Engineer: Which surface of the target does this antibody Fv cover? The target is a bacterial DUF2007 domain-containing protein.

Target sequence: MQTYMAHDSIITIRTFNNLAEASIIQNKLANEGIESFIENENVMGLNPSGGVELKVLAQDERSARLIVEE

Starting design: VH: QVQLVQSGAEVKKPGASVKVSCKASGYTFTDYYMNWVRQAPGQGLEWMGEIQIKIDIIYYDEKFQGRVTMTRDTSISTAYMELSRLRSDDTAVYYCARSGERPEDGMAYWGQGTTVTVSS VL: DIQMTQSPSFLSASVGDRVTITCRASQSINYGVAWYQQKPEKAPKRLIYKASNLASGVPSRFSGSGSGTEFTLTISSLQPEDFATYYCQQLLGILLTFGQGTKLEIK

Computed backbone of the complex, before any changes:
């Protein structure tokens, strides 16, 4: 059914200025059964490239984007 | 200004392979997804698969799994679809179609189509 | 696999008529629907995306509505150039599907 190369890839669907905004959207995705990952690039004092990133599995990209659509 | 220009018509015998090219211009090729859609004579649109150009992630419809290969060459902004072990019911017009601003926005731009005729 | 079923398969109408084409998804797809117009011998053209957003350059007589499993494309006042086949497409997941099409004939 699915291609074997795509199911493990993680992609960024949205970036935020802060963790609180990202967490709100992550909770919205979780309520819909979609697992997501927040990447905070302030690890060891490094500034994030493009801010706080919200990521999902590639297979969930479209469904996640539809849920977080404004 | 976005343009997708496909390779010319092909006539093939059963058992052969065909490779259709789709040259993109007028946008950043790696920022979007490319889809392949076919349409047999008198029939509806049939999605074949999608390639995410930047990271080379590919999804195929089950019907074509094992016979279709989608690739791209980012140095010349060109996507390819190859269909092997051709049968007469593979006779169709084959389209490349670029995603919209986001992949859930459908297929915003379409190539002109490439007619592939498979006959003995 | 998510199936999209269009109705009607054929539609005949007069210039000026209001036309509605319906698409039903086999499971909820949120707003993940696009609508396309295809004229004979030409590539499809996107009309509507995310169920209700009008694509750039598409006349305002076209509109889309629906969410979940039921979606409609409406042409508020049919014009002679609207003779075409119309397709819906679901875009929820990784396996995309088109409806079977609705051929619109102008009388």
């Amino acid at each position: 059914m699915q291609t074997y190369m795509a199911h493990d890839s993680i992609i960024t669907i949205r970036t935020f200025n802060n963790l609180a905004e990202a967490s709100i959207i992550q909770n919205k995705l979780a309520n819909e059964g979609i697992e997501s990952f927040i990447e905070n690039e302030n690890v060891m004092g490094l500034n994030p490239s493009g801010g706080v990133e919200l990521k999902v599995l590639a297979q969930d990209e479209r469904s996640a984007r539809l849920i977080v659509e404004e | 200004q976005v343009q997708l220009v496909q390779s010319g018509a092909e006539v093939k015998k059963p058992g052969a392979s065909v490779k259709v090219s789709c040259k993109a211009s007028g946008y950043t090729f790696t920022d979007y997804y490319m889809n392949w859609v076919r349409q047999a004579p008198g029939q509806g649109l049939e999605w074949m698969g999608e390639i995410q150009i930047k990271i080379d992630i590919i999804y195929y419809d089950e019907k074509f799994q094992g016979r279709v290969t989608m690739t791209r060459d980012t140095s010349i902004s060109t996507a390819y679809m190859e269909l092997s072990r051709l049968r007469s019911d593979d006779t169709a017009v084959y389209y490349c179609a670029r995603s919209g601003e986001r992949p859930e926005d459908g297929m915003a731009y379409w190539g002109q189509g490439t007619t592939v005729t498979v006959s003995s | 696999d998510i199936q999209m079923t269009q109705s009607p398969s054929f539609l005949s109408a007069s210039v000026g008529d209001r036309v509605t084409i319906t698409c039903r998804a086999s499971q909820s797809i949120n707003y993940g629907v696009a609508w396309y117009q295809q004229k004979p011998e030409k590539a499809p053209k996107r009309l509507i995306y995310k169920a209700s957003n009008l694509a750039s350059g598409v006349p305002s007589r076209f509109s889309g509505s629906g969410s979940g499993t039921e979606f409609t494309l409406t042409i508020s006042s049919l014009q002679p150039e609207d003779f075409a086949t119309y397709y819906c497409q679901q875009l929820l997941g990784i396996l995309l599907t088109f409806g079977q099409g609705t051929k619109l004939e102008i009388k």

Analyst: Mainly a helical stretch from Gln59 to Glu69, where charged side chains surround Leu66. All structures and binding outcomes here are computed, not measured. Binder residues carry H: or L: for the heavy or light chain, and target residues have no prefix. Numbering is sequential along each chain.

Engineer: Would H:p.Arg102Thr be a gain or a loss for binding?

Analyst: A predicted gain, and this mutant becomes the working design. In CDR-H3, H:Arg102 forms a salt bridge with Glu69 but sits near the positive Arg65. Threonine gives up the bridge and rests against Arg65. A compact, uncharged side chain probably suits that neighbor better.

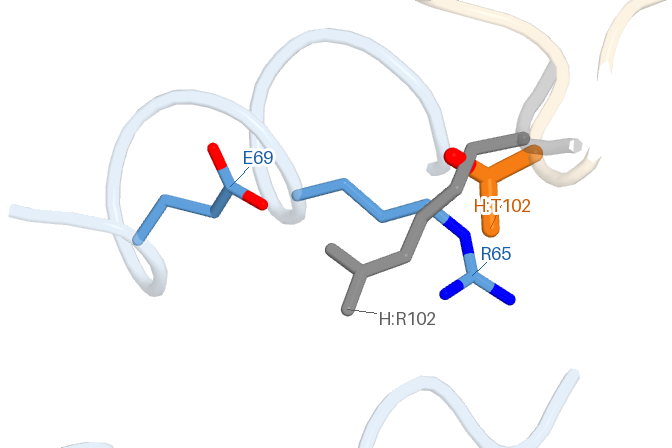
H:p.Arg102Thr beside Arg65 and Glu69, with the old side chain gray, the new one orange and target residues blue. The close-ups each come from a single predicted structure, whose polar contacts are dashed; the text goes by what most predictions agree on, which may be fewer bonds.

Engineer: Would ordering H:p.Tyr33Asn + H:p.Ile55Thr give me a better binder than I have now?

Analyst: No, a far worse one is predicted. H:Tyr33 in CDR-H1 lies against Glu61 and hydrogen-bonds to it, while H:Ile55 in CDR-H2 grazes Ser9. Neither replacement holds a steady contact. Losing the tyrosine looks costlier, but this pair cannot separate the effects.

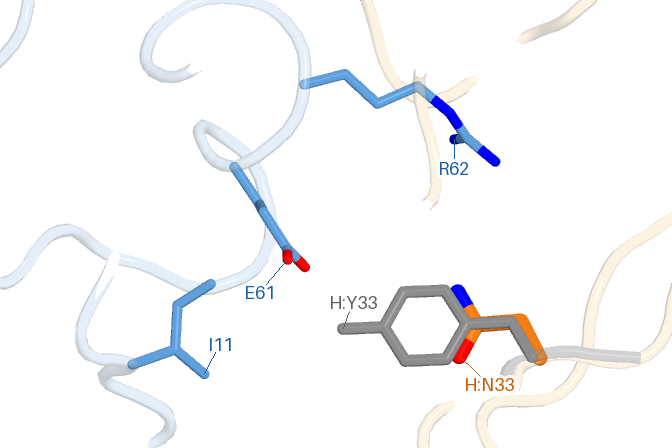
H:p.Tyr33Asn with Ile11, Glu61 and Arg62.

Engineer: What's H:p.Thr102Gln likely to do to binding?

Analyst: Diminish it, by prediction, so threonine stays. Glutamine keeps the packing against Arg65 and even adds a hydrogen bond to it, so the contacts don't explain the decline. Holding a longer, flexible side chain still may carry a cost.

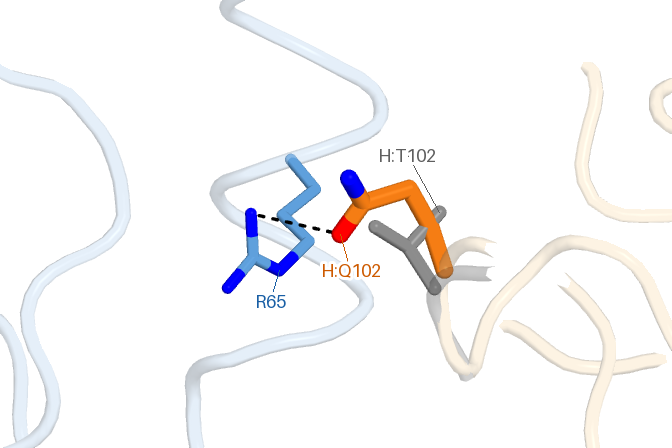
H:p.Thr102Gln next to Arg65.

Engineer: Rate H:p.Glu104Trp as positive, negative, or null for affinity.

Analyst: Strongly negative, as modelled. H:Glu104 in CDR-H3 nestles against Arg62, Arg65 and Leu66, and with tryptophan the binder cannot be placed reliably. An acid plausibly suits those two arginines much better than a bulky ring does.

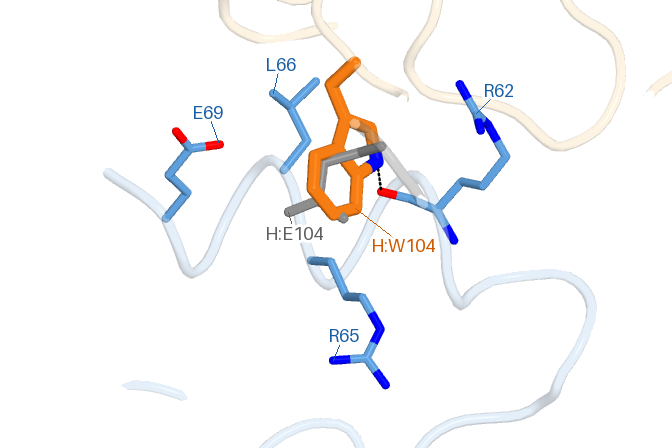
H:p.Glu104Trp among Arg62, Arg65, Leu66 and Glu69.

Engineer: Would you expect L:p.Gly32Met + L:p.Leu96Thr to help this binder engage the target?

Analyst: No, the pair is expected to hinder engagement severely. L:Gly32 in CDR-L1 skims Leu66, and L:Leu96 in CDR-L3 supports Arg62. The mutant has no dependable pose. Methionine may crowd the helix, or threonine may remove useful packing, but neither can be blamed alone.

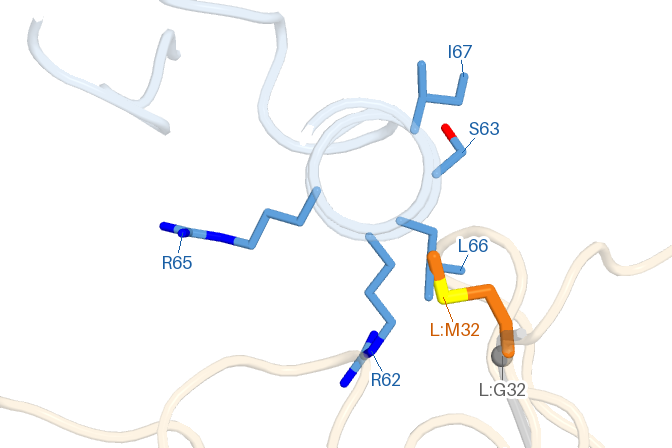
L:p.Gly32Met laid onto the earlier pose, near Arg62, Ser63 and Leu66.

Engineer: Sort L:p.Ile94Tyr into one of three bins: stronger binder, weaker binder, or no change.

Analyst: A much weaker binder, by prediction. L:Ile94 in CDR-L3 leans on Gln59, and tyrosine leaves the binding arrangement uncertain. The ring may be too large for that spot.

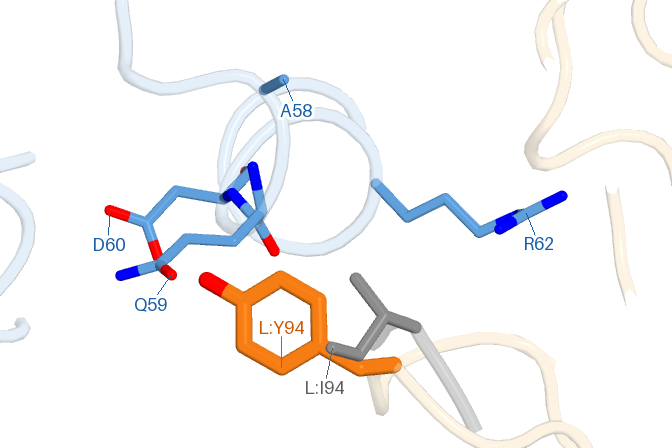
L:p.Ile94Tyr laid onto the earlier pose, near Gln59, Asp60 and Arg62.

Engineer: Is H:p.Tyr59His a gain or a loss?

Analyst: A computed loss. H:Tyr59 in CDR-H2 only brushes Ala58 and Gln59 in the working design. Histidine packs against Gln59, but the pose shifts. Contacts form elsewhere with Ala58, Gln59 and Glu70, while Arg62 loses its hydrogen bond to the H:Pro103 backbone and its packing with H:Glu104, and L:Asn30 leaves Leu66. The new contacts apparently fail to repay those central ones.

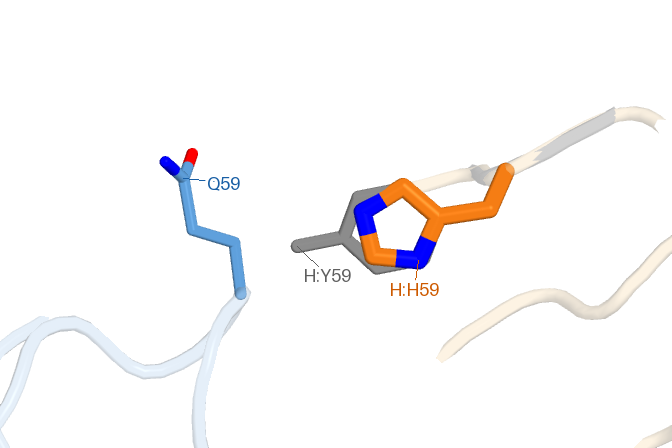
H:p.Tyr59His beside Gln59, with the old binder laid onto the new pose.

Engineer: Would ordering L:p.Leu92Phe get me a better binder?

Analyst: Yes, a better one is predicted, and it becomes the working design. L:Leu92 in CDR-L3 touches Ser63 and shares a backbone hydrogen bond with it. Phenylalanine lacks that bond but spans Ser63, Leu66 and Ile67, probably covering more hydrophobic surface. Elsewhere, H:Tyr59 settles against Gln59 and L:Asn30 gains packing and a hydrogen bond with Glu70, though H:Pro103 loses its bond to Arg62.

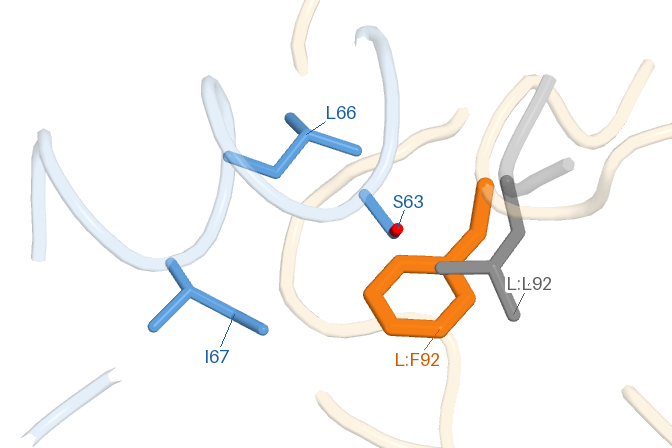
L:p.Leu92Phe with Ser63, Leu66 and Ile67.

Engineer: What's L:p.Leu91Phe + L:p.Phe92Arg likely to do?

Analyst: Sharply diminish predicted binding. The backbone of L:Leu91 hydrogen-bonds to Arg62, which its replacement hardly reaches. L:Arg92 makes a backbone hydrogen bond to Ser63 but loses the ring's packing. The pose shifts, and other contacts with Gln59, Arg65 and Leu66 go too. A charge may suit this hydrophobic patch poorly, though either mutation could be responsible.

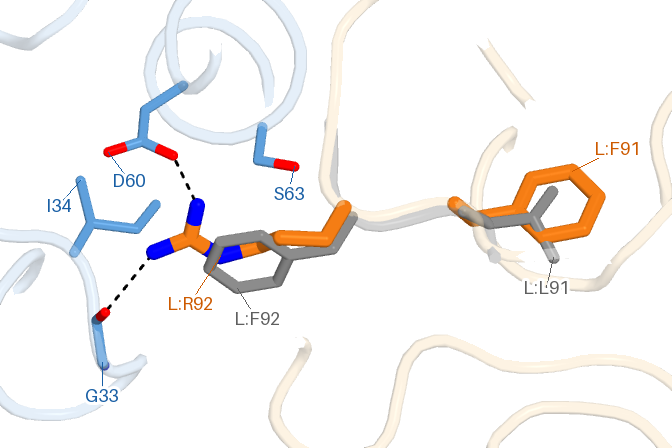
L:p.Leu91Phe + L:p.Phe92Arg near Asp60 and Ser63, with the old binder laid onto the new pose.

Engineer: Is H:p.Ile55Lys positive, negative, or null for affinity?

Analyst: Very negative, as computed. H:Ile55 now just grazes Ile11, yet lysine leaves no trustworthy pose. So light a contact explains little, although a charge beside hydrophobic Ile11 could be unfavorable.

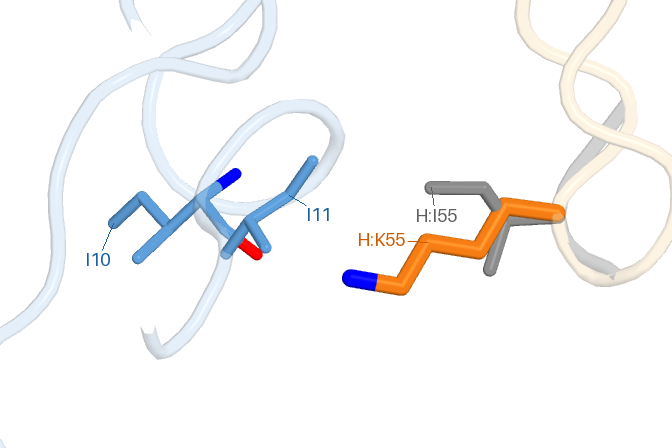
H:p.Ile55Lys laid onto the earlier pose, near Ile10 and Ile11.

Engineer: Would you expect H:p.Tyr59Glu to help engagement?

Analyst: No, it is predicted to hinder it greatly. H:Tyr59 now lies against Tyr4 and Gln59 and hydrogen-bonds to the Gln59 backbone. With glutamate, no convincing complex emerges. Since histidine also falls short, the position seems to favor tyrosine's combination of ring and hydroxyl.

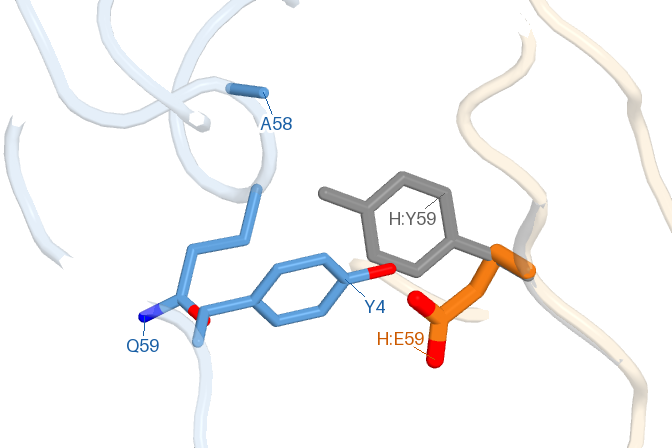
H:p.Tyr59Glu laid onto the earlier pose, near Tyr4, Ala58 and Gln59.

Engineer: Which bin takes H:p.Ile58Trp: stronger, weaker, or no change?

Analyst: No change to speak of in predicted binding, so isoleucine stays. H:Ile58 in CDR-H2 has no steady target contact. Tryptophan meets Met5 and makes a backbone hydrogen bond to His7, while H:Gln65 picks up Thr3. These contacts near the target's N-terminus seem to add little.

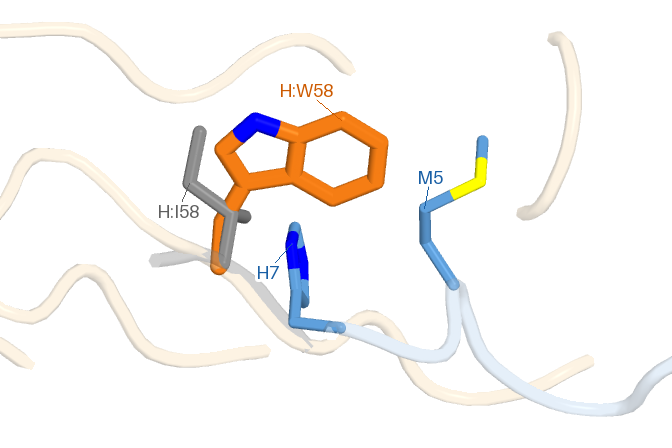
H:p.Ile58Trp beside Met5 and His7, with the old binder laid onto the new pose.

Engineer: Would H:p.Ile58Tyr be a gain or a loss?

Analyst: Neither one, as modelled, and it isn't kept. Tyrosine reaches Tyr4 and Met5, which isoleucine does not. That end of the target may be too mobile to reward extra packing.

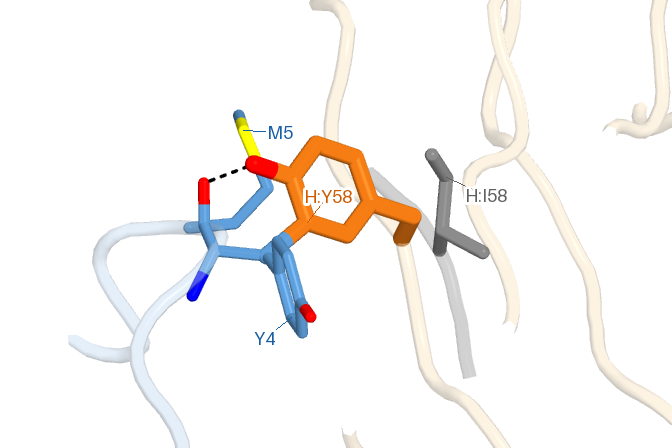
H:p.Ile58Tyr with Tyr4 and Met5.

Engineer: Would ordering H:p.Thr102Ser give me a better binder?

Analyst: No, a roughly equivalent one is predicted, so threonine remains. Serine drops the contact with Arg65, and L:Asn30 stops packing against Glu70. Threonine's advantage over arginine and glutamine therefore probably comes from being small and neutral, more than from touching Arg65.

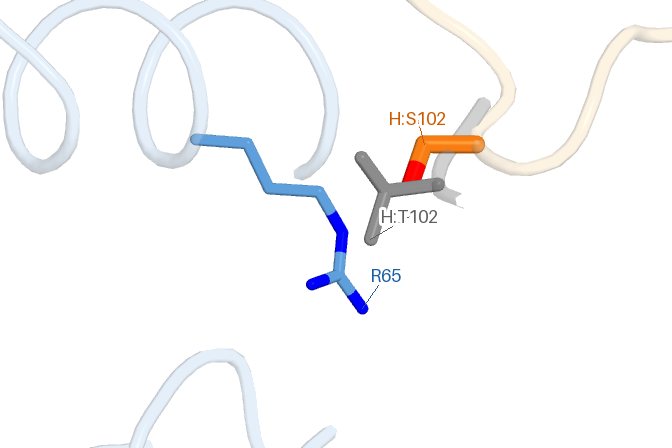
H:p.Thr102Ser near Arg65.

Engineer: What's H:p.Tyr33Asn likely to do on its own?

Analyst: Greatly diminish binding, the prediction says. Tyrosine offers Glu61 both packing and a hydrogen bond, whereas the mutant cannot be positioned with confidence. Asparagine is probably too short. This mutation could account for the earlier pair's decline, though that doesn't show H:p.Ile55Thr is harmless.

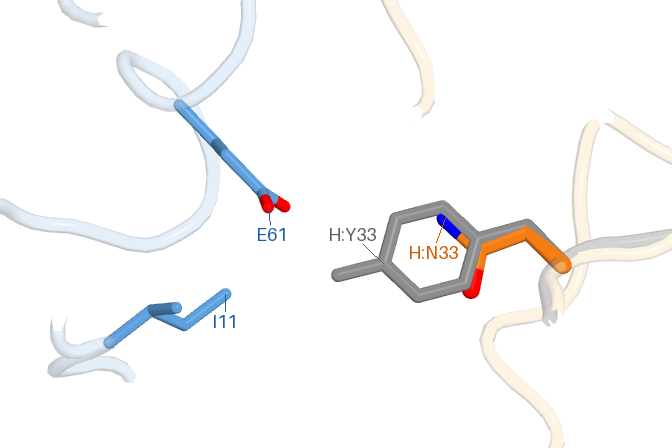
H:p.Tyr33Asn laid onto the earlier pose, near Ile11 and Glu61.

Engineer: Rate H:p.Tyr33His for affinity: positive, negative, or null?

Analyst: Strongly negative, by prediction. Tyrosine's contacts with Glu61 again give way to an uncertain pose. A ring alone seems insufficient, perhaps because histidine cannot match the hydroxyl's reach.

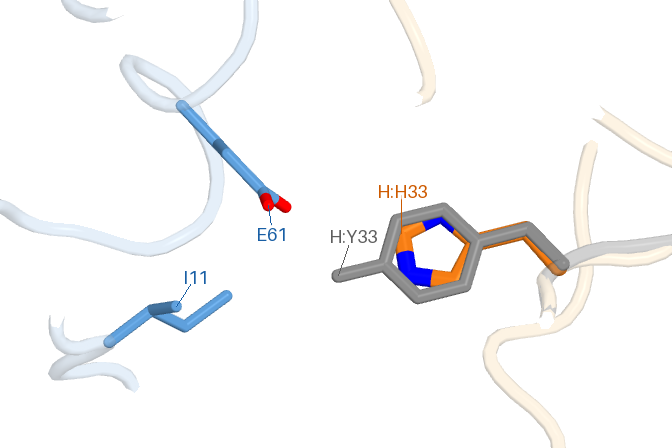
H:p.Tyr33His laid onto the earlier pose, beside Ile11 and Glu61.

Engineer: Should H:p.Pro103Asp + L:p.Tyr31Trp help the binder engage?

Analyst: No, the pair is expected to hinder it. H:Pro103 in CDR-H3 sits against Glu61 and Arg62. Aspartate forms a salt bridge with Arg62 and hydrogen bonds along the stretch from Gln59 to Ser63, but in a different pose. In CDR-L1, tryptophan loses the faint contacts of L:Tyr31 with Leu66 and Glu70. The contacts don't readily explain the decline. Proline's rigidity may matter, but its effect isn't isolated.

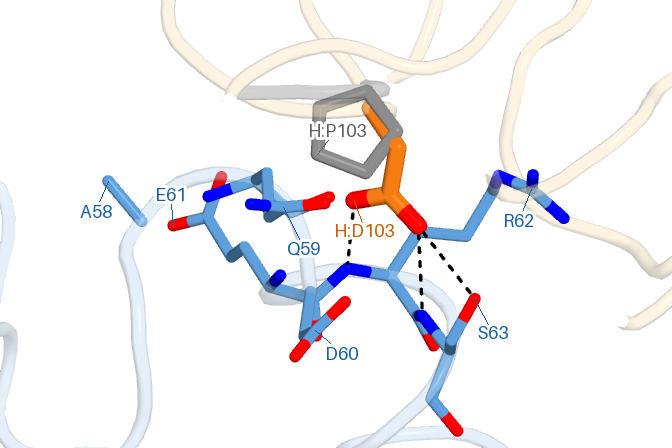
H:p.Pro103Asp with Ala58 through Ser63, the old binder laid onto the new pose.

Engineer: Sort L:p.Tyr31Lys + L:p.Ile94Ala: stronger binder, weaker binder, or no change?

Analyst: A stronger binder, as computed, and both mutations enter the working design. L:Lys31 only skims Leu66, where tyrosine also brushes Glu70. L:Ala94 keeps isoleucine's contact with Gln59 but not its backbone bond to Arg62. Backbone hydrogen bonds return between H:Pro103 and Arg62 and between L:Phe92 and Ser63, while L:Phe92 leaves Ile67 and L:Gly93 loses its bond to Arg62. Lysine may complement the acidic end of the helix, or alanine may ease the fit, but neither earns the credit alone.

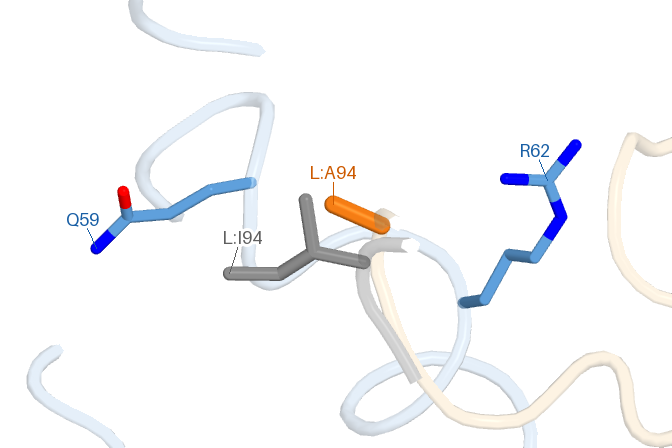
L:p.Ile94Ala with Gln59 and Arg62.

Engineer: Which design comes out best overall?

Analyst: The one carrying H:p.Arg102Thr + L:p.Tyr31Lys + L:p.Leu92Phe + L:p.Ile94Ala. Its predicted binding is far better than the starting design's, with moderate confidence in the modelled interface.

Final design: VH: QVQLVQSGAEVKKPGASVKVSCKASGYTFTDYYMNWVRQAPGQGLEWMGEIQIKIDIIYYDEKFQGRVTMTRDTSISTAYMELSRLRSDDTAVYYCARSGETPEDGMAYWGQGTTVTVSS VL: DIQMTQSPSFLSASVGDRVTITCRASQSINKGVAWYQQKPEKAPKRLIYKASNLASGVPSRFSGSGSGTEFTLTISSLQPEDFATYYCQQLFGALLTFGQGTKLEIK

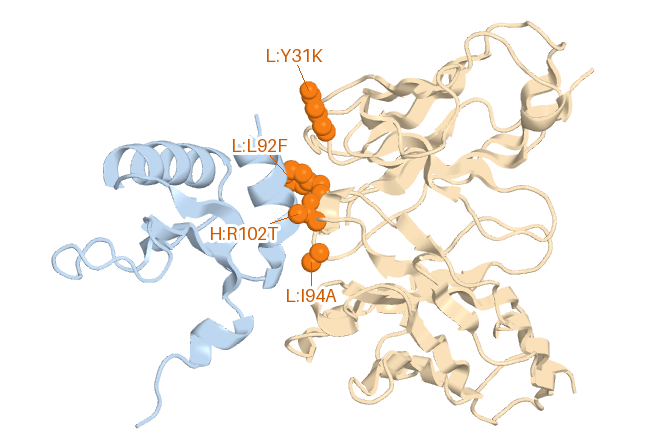
The whole final complex, with the target pale blue, the binder pale orange and side chains that differ from the start as orange spheres.

Engineer: So what does this target want from a binder?

Analyst: The predictions favor keeping H:Tyr33 against Glu61 and H:Tyr59 against Gln59, each supplying packing and a hydrogen bond, and the acidic H:Glu104 beside Arg62 and Arg65. Arg62 also meets H:Pro103 and L:Leu96, which are changed only in pairs. Salt bridges join H:Glu50 to Arg62 and L:Lys50 to Glu69, and L:Asn30 bonds to Glu70, though no mutation tests those three positions.

They also favor a small neutral residue such as H:Thr102 beside Arg65, an aromatic L:Phe92 over Ser63 and Leu66, and L:Lys31 together with L:Ala94. They disfavor bulky rings in place of H:Glu104 or L:Ile94, lysine in place of H:Ile55, and shorter polar substitutes for H:Tyr33 or H:Tyr59. Extra contacts bring no predicted benefit when they reach for the target's N-terminus or come with a displaced pose.